# Substitutions in a nanobody designed against a Fido domain

The target is a Fido domain-containing protein from the Terrabacteria group, possibly one domain of a longer chain. The site combines helical surfaces with neighboring loops and offers hydrophobic, polar and positively charged side chains.

Target sequence: MPPMPIEQMIKDDLDKILNLNIDVIDVTIELLLYVMKKQLFLDGNKRTAVIIANHYLISHGGGIIVVPAELVSEYKKLLILYYEDRSDDIKLFLKNKCWINV

Starting nanobody: QVQLQESGGGLVQAGGSLRLSCAASGTTDPIYLGGWYRQAPGKERELVASIDRGGSTNYADSVKGRFTISRDNAKNTVYLQMNSLKPEDTAVYYCAVLILESDVDGMLVGYWGQGTQVTVSS

A model of the two together, with the target as the first chain:
């Protein structure tokens, strides 16, 4: 079989994430963190990940993800641990402390 | 460290006008979304008006046609012009801004102002 190109692998991963049978906020968090980590790998703009994830959440009526200014230091620490494959605690942090559901 | 400086509140007679200002200082990153919320005693905080970086606005039904939100990007400031004020507009008005912060990889960070009292007498 021919080797799968990197672009097709990303498309397959996004399809899996978007088809998870979980709440829209949890899909959004998975989408955000996946794209942020791929942008780190591809030396891309992580702002794009934030814009895409919040667009998805808003378009499904699920609110918005915003880090409160006083929690920025905790966000940074948890994101580094996620990038290093040392912890997924950022997922609950985003859901419990950064999700504004209107 | 971002700071919000709010001004323009006070006491006004019904039918009068006030202009609220909210300036973001301590950053070169622009306001992505700016807005005003209000909270009357015993009530939940509610969105009054918002404006995005492209200038698109949104208003609560109770203020449409009377209030106008605007922004001055050079001053990183959001304004709320409040005309035809009614006693039911009496509340503490809070500025809120979202900034795509460069220091956090473009994540949206939310800031609240201290609040300014608007009192409309009958």

Numbering runs sequentially along each chain and follows no antibody scheme. The nanobody initially meets the site through its CDR3 loop, and each trial is compared with the parent sequence, the best design so far. All structures and binding effects here are computed estimates, and none has been tested by experiment.

## Glutamate in place of Met107

What does a negative charge do at this CDR3 position? It is predicted to impair binding severely. The binder's methionine lies against target Val50, Val67 and Tyr75, whereas the variant cannot be placed reliably. A carboxylate probably gives up too much hydration in such hydrophobic surroundings.

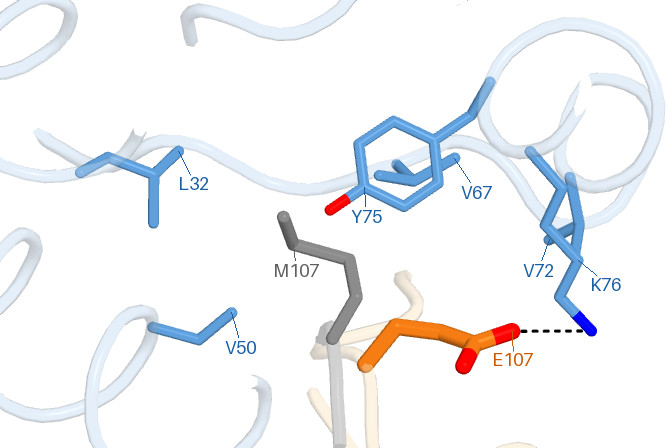
Glutamate in place of Met107 near target Val50, Val67 and Tyr75, with the old side chain gray, the new one orange and target residues blue. Throughout, dashed lines are the polar contacts of just the one model drawn; a bond that most other predictions lack is treated as absent in the text.

## Serine in place of Gly106

How does a small side chain fare one position earlier? The calculation disfavors it. The binder's glycine only grazes target Arg47 and Val50, and with serine the binding mode becomes uncertain. The loop may need glycine's compactness or backbone freedom.

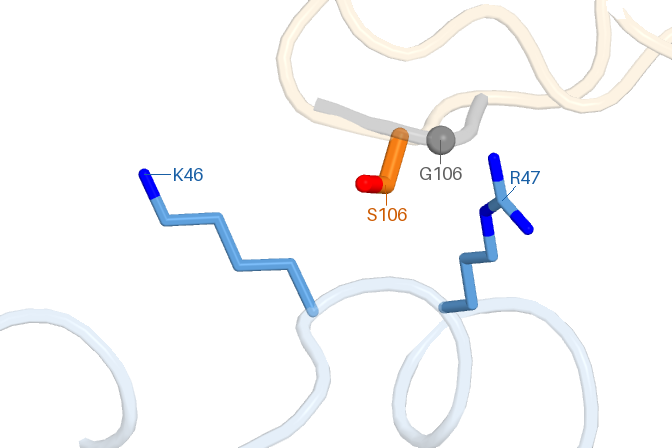
Serine in place of Gly106, beside target Lys46 and Arg47.

## Phenylalanine in place of Leu108

Does an aromatic ring suit position 108? It is inferior by the score. The binder's leucine contacts target Ile64 and Val66 and forms a backbone hydrogen bond with Val67. The variant yields no dependable arrangement, so a poorer fit for the rigid ring is only a guess.

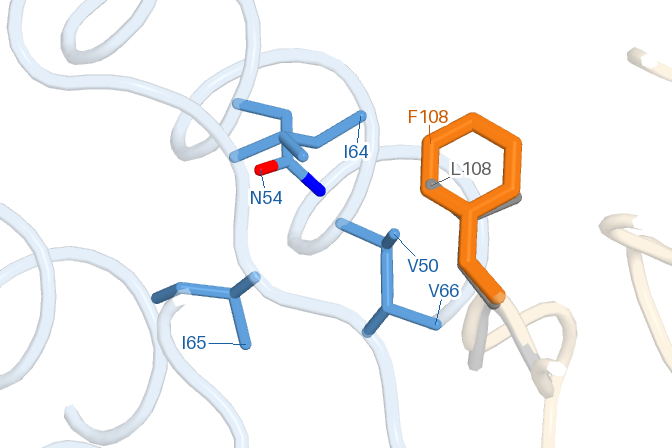
Phenylalanine in place of Leu108, near target Asn54, Ile64 and Val66.

## Leucine in place of Val104

What follows from lengthening this CDR3 side chain? The substitution is predicted to improve binding. Valine touches target Lys76, while leucine also reaches Val72, and the binder's Asp105 gains a backbone hydrogen bond with target Arg47. The extra length plausibly covers more nonpolar helix surface. Leu104 enters the parent sequence.

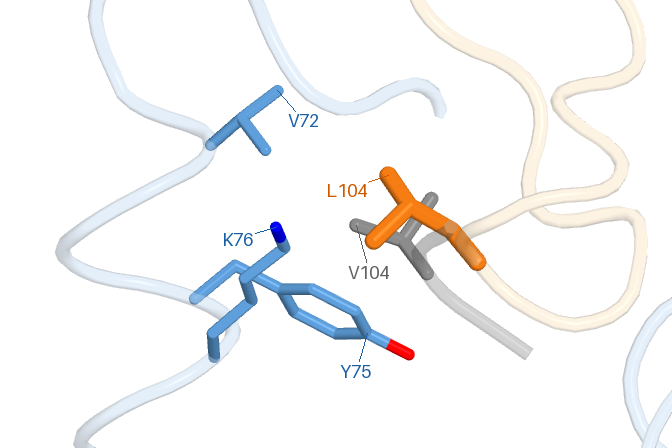
Leucine in place of Val104, with target Val72, Tyr75 and Lys76.

## Asparagine in place of Gly110

How does a polar side chain affect position 110? The score is essentially unchanged. Both binder residues form backbone hydrogen bonds with target Val67 and Ala69, and asparagine adds no contact. It may be tolerated because it readily adopts glycine-like backbone angles. The parent sequence keeps glycine.

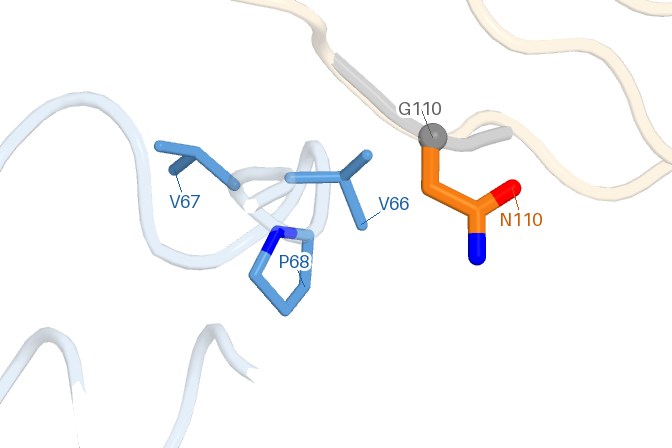
Asparagine in place of Gly110, alongside target Val66, Val67 and Pro68.

## Methionine in place of Leu33

What does a more flexible side chain do in CDR1? The calculation is indifferent. Neither leucine nor methionine makes a lasting contact with the target, which probably explains the neutral result. Leucine stays.

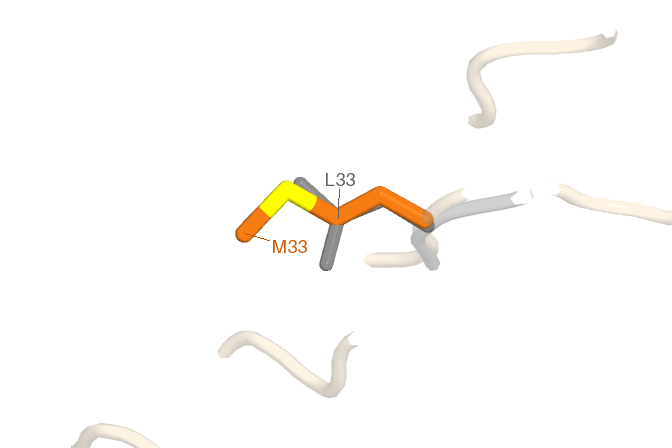
Methionine in place of Leu33, with no target residue close enough to draw.

## Tryptophan in place of Val109

How does the largest side chain fare at position 109? It is strongly disfavored by the calculation. The binder's valine nestles against target Ala69 and Val72, but the variant has no well-defined position on the target. The indole may be too bulky, disturbing the backbone hydrogen bonds made by the residues on either side.

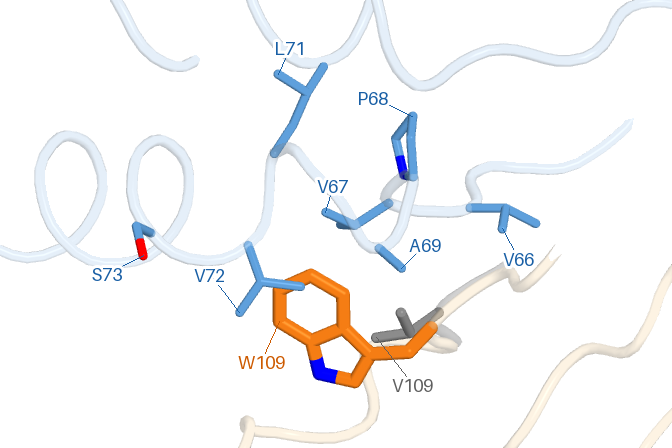
Tryptophan in place of Val109, laid onto the earlier design's pose near target Ala69 and Val72.

## Tyrosine in place of Met107

Can an aromatic residue do methionine's job? Tyrosine is far inferior by the score. Methionine's contacts with target Val50, Val67 and Tyr75 give way to an unresolved binding mode. Since glutamate also fares badly, this spot seems to prefer a side chain that is both nonpolar and flexible.

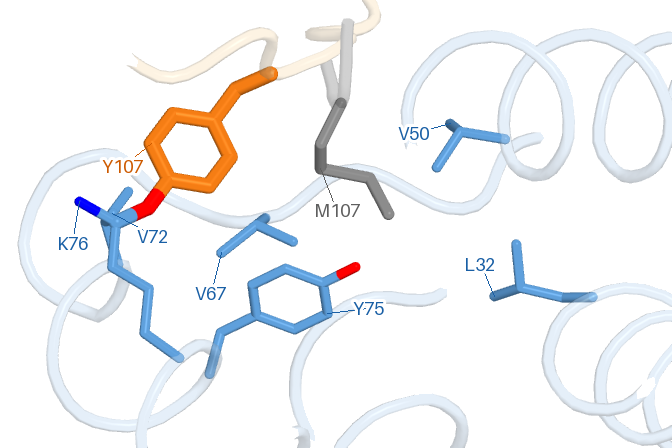
Tyrosine in place of Met107, among target Leu32, Val50, Val67 and Tyr75.

## Serine in place of Gly106, revisited

What does serine do now that the binder carries Leu104? It is predicted to impair binding sharply, a larger setback than before. Glycine again just brushes target Arg47 and Val50, and the variant again cannot be placed with confidence. The contacts do not explain why the penalty grows.

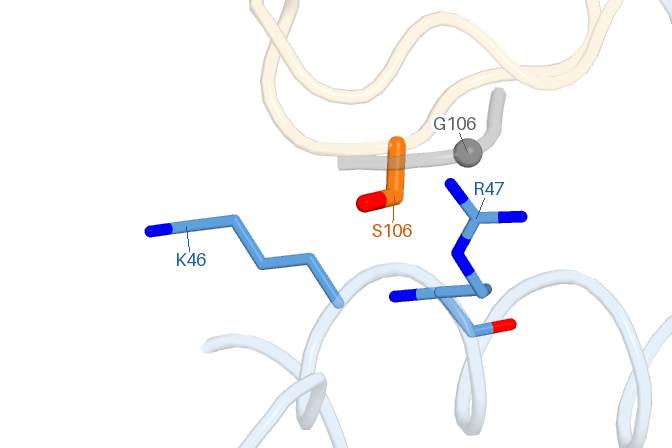
Serine in place of Gly106 in the Leu104 design, near target Lys46 and Arg47.

## Leucine in place of Tyr111

What happens when this ring gives way to a branched chain? The calculation disfavors it heavily. The binder's tyrosine rests on target Ala69, and with leucine the complex is poorly defined. That modest contact hardly explains so large a loss, so the ring may also support the loop's shape.

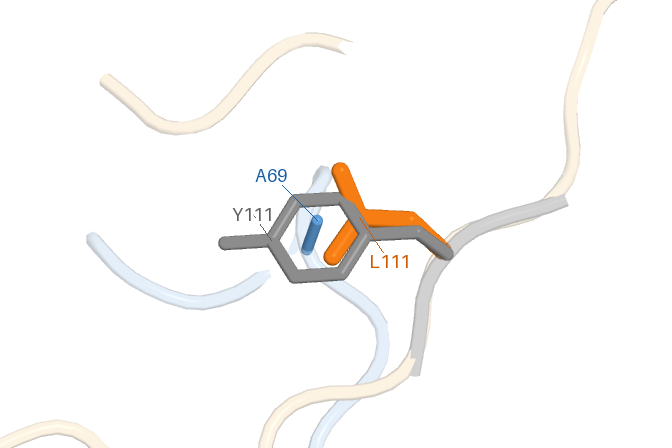
Leucine in place of Tyr111, next to target Ala69.

## Phenylalanine in place of Leu108, revisited

How does this ring fare alongside Leu104? It is again inferior by the score. This time phenylalanine retains leucine's contacts with target Ile64 and Val66 and the backbone hydrogen bond to Val67, and it also touches Asn54. The contacts leave the decline unexplained, but they show that touching more of the target need not help.

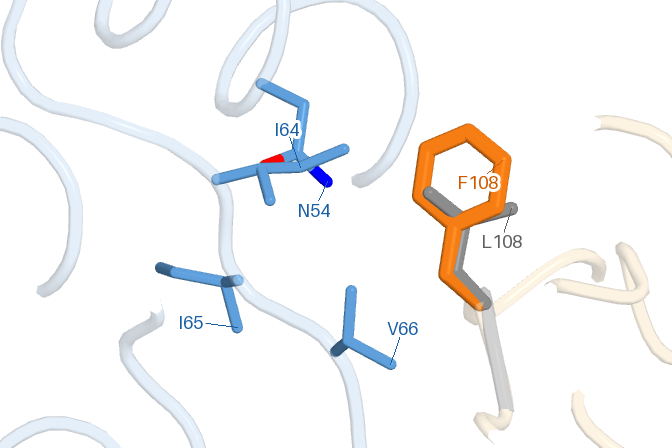
Phenylalanine in place of Leu108 in the Leu104 design, with target Asn54, Ile64 and Val66.

## Phenylalanine in place of Leu100

What does a ring do at the binder's position 100? It is predicted to improve binding greatly. Leucine, which touches target Arg47 in the starting design, has no consistent contact in the parent sequence. Phenylalanine lies against target Arg47, Val50 and Ile51, and its broad face probably suits both the arginine and the hydrophobic pair.

Elsewhere, binder Leu104 reaches target Tyr75, and binder Asp105 exchanges its backbone hydrogen bond with Arg47 for a hydrogen bond to Tyr83. Binder Leu108 loses touch with target Ile64. Phe100 is carried forward with Leu104.

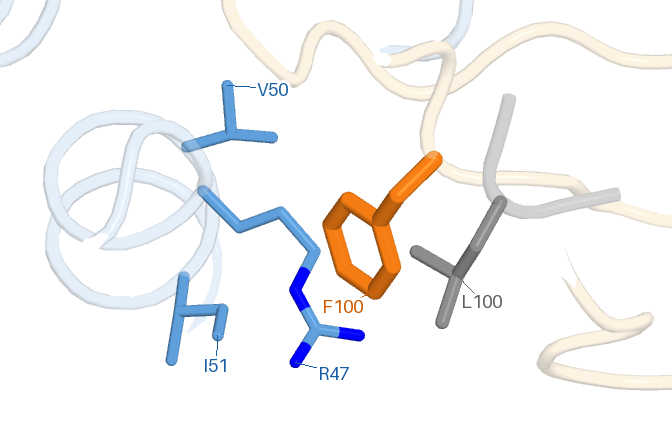
Phenylalanine in place of Leu100, with target Arg47, Val50 and Ile51.

## Proline in place of Gly106

What comes of stiffening the loop here? Proline is far inferior by the score. The binder's glycine skims target Lys46, Arg47 and Val50, while the variant settles into no trustworthy arrangement. Proline restricts backbone angles and removes an amide hydrogen, either of which could upset the loop.

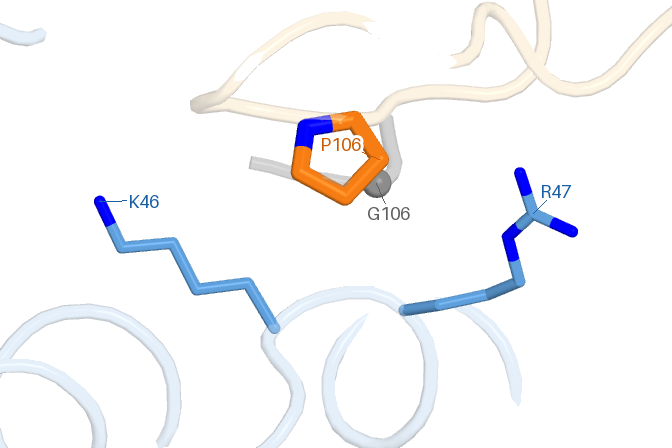
Proline in place of Gly106, beside target Lys46 and Arg47.

## Asparagine in place of Gly106

Can asparagine stand in for this glycine, as it does at position 110? It is strongly disfavored by the calculation. Glycine's glancing contacts with target Lys46, Arg47 and Val50 become a firmer one with Arg47, which does not itself explain the loss. With serine and proline also disfavored, the likely reading is that this part of the loop accommodates side chains poorly.

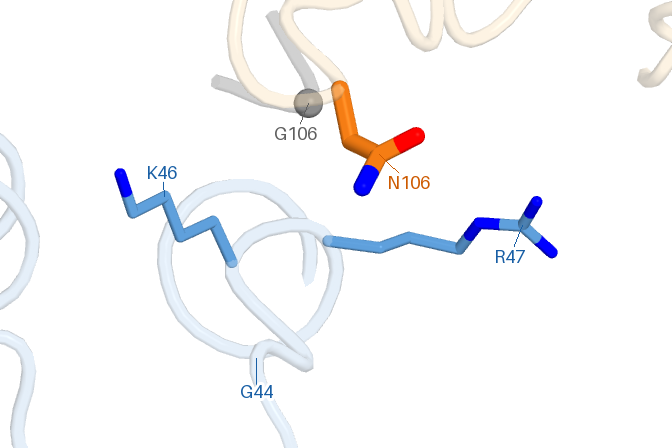
Asparagine in place of Gly106, near target Gly44, Lys46 and Arg47.

## Phenylalanine in place of Leu98

How does a ring fare near the beginning of CDR3? It is superior by the score. Leucine contacts target Val66, whereas phenylalanine spans target Ile64, Val66 and Ile100. Binder Leu33 now touches target Val102, and framework Tyr37 contacts target Ile100 and forms a hydrogen bond to the backbone of Asn101. Binder Val109 loses a contact with target Val67.

The ring appears to join hydrophobic patches and help seat the target's C-terminal tail against the nanobody. Phe98 joins the parent sequence.

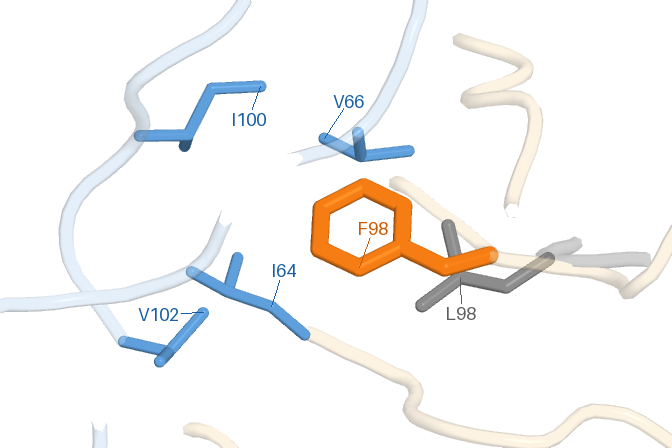
Phenylalanine in place of Leu98, with target Ile64, Val66, Ile100 and Val102.

## Leucine in place of Phe100

With Phe98 present, what does restoring leucine at position 100 do? It is predicted to impair binding. Leucine keeps target Arg47 and Ile51 but misses Val50. Binder Leu104 loses target Tyr75, and binder Asp105 trades its hydrogen bond with Tyr83 for the earlier backbone bond with Arg47. A new contact between binder Tyr32 and target Ile64 apparently cannot compensate. The two rings seem to make separate contributions, and Phe100 stays.

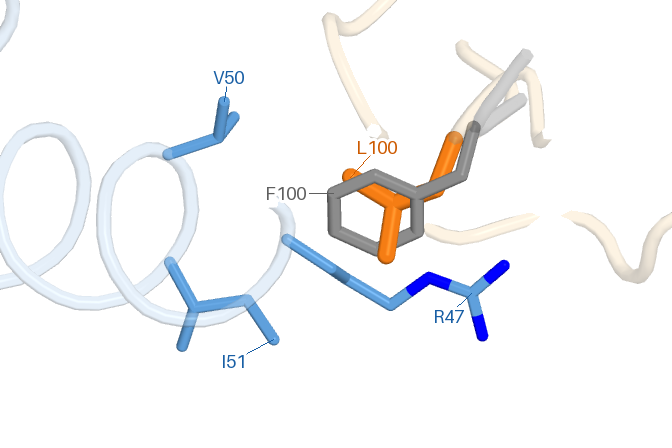
Leucine in place of Phe100, with target Arg47, Val50 and Ile51.

## Tyrosine in place of Gly110

What does a large side chain do at position 110? The calculation disfavors it by a wide margin. Tyrosine preserves the backbone hydrogen bonds with target Val67 and Ala69 and adds a contact with Val66, while binder Val109 regains target Val67. However, binder Leu33 and Tyr37 lose their links to target Ile100, Asn101 and Val102. The ring may displace that tail. Asparagine's neutral result suggests bulk is the problem, although it comes from an earlier parent sequence.

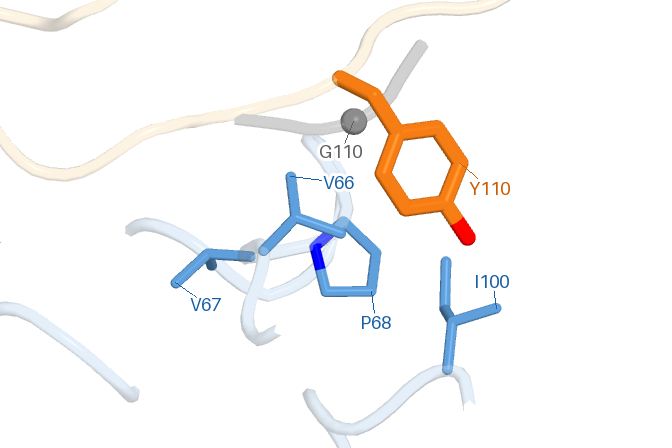
Tyrosine in place of Gly110, near target Val66, Val67, Pro68 and Ile100.

## What the target wants from a binder

The best design overall combines Phe98, Phe100 and Leu104. It is far superior to the starting nanobody by the score, and its interface is predicted with confidence.

Final sequence: QVQLQESGGGLVQAGGSLRLSCAASGTTDPIYLGGWYRQAPGKERELVASIDRGGSTNYADSVKGRFTISRDNAKNTVYLQMNSLKPEDTAVYYCAVFIFESDLDGMLVGYWGQGTQVTVSS

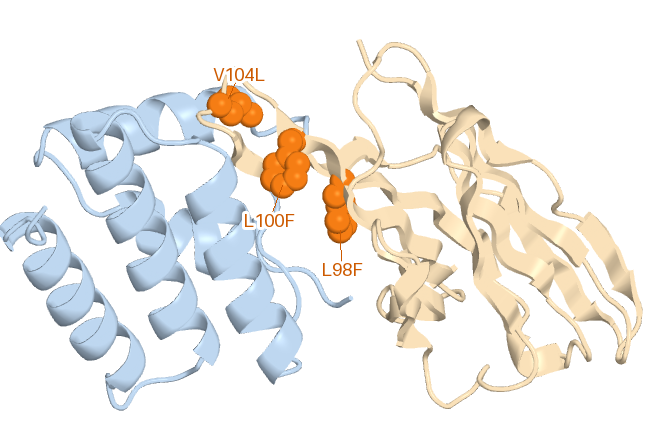
The final complex, with the target pale blue, the binder pale orange and side chains that differ from the start as orange spheres.

The predictions favor a largely hydrophobic CDR3 with shapes matched to each patch. They prefer aromatic rings at binder position 98, against target Ile64, Val66 and Ile100, and at position 100, against target Arg47, Val50 and Ile51. Leucine suits position 104, along target Val72, Tyr75 and Lys76, and flexible methionine suits position 107, among target Leu32, Val50, Val67 and Tyr75. Binder Leu108, Val109 and Tyr111 outperform the replacements tried.

Polar contacts complete the modeled interface. Binder residues 108 and 110 pair their backbones with the target's Val67 to Ala69 stretch. Binder Asp105 forms a salt bridge with target Lys46 and a hydrogen bond with Tyr83, while binder Leu33, Tyr37, Leu47, Ser50 and Asn58 meet the target's tail. Binder Arg53 lies near the like-charged target Arg47, a possible liability that no trial examines.

The predictions favor keeping glycine at binder position 106 and a small residue at 110. They argue against negative charge at 107, aromatic bulk anywhere from 107 through 110, and giving up the ring at 100 or 111.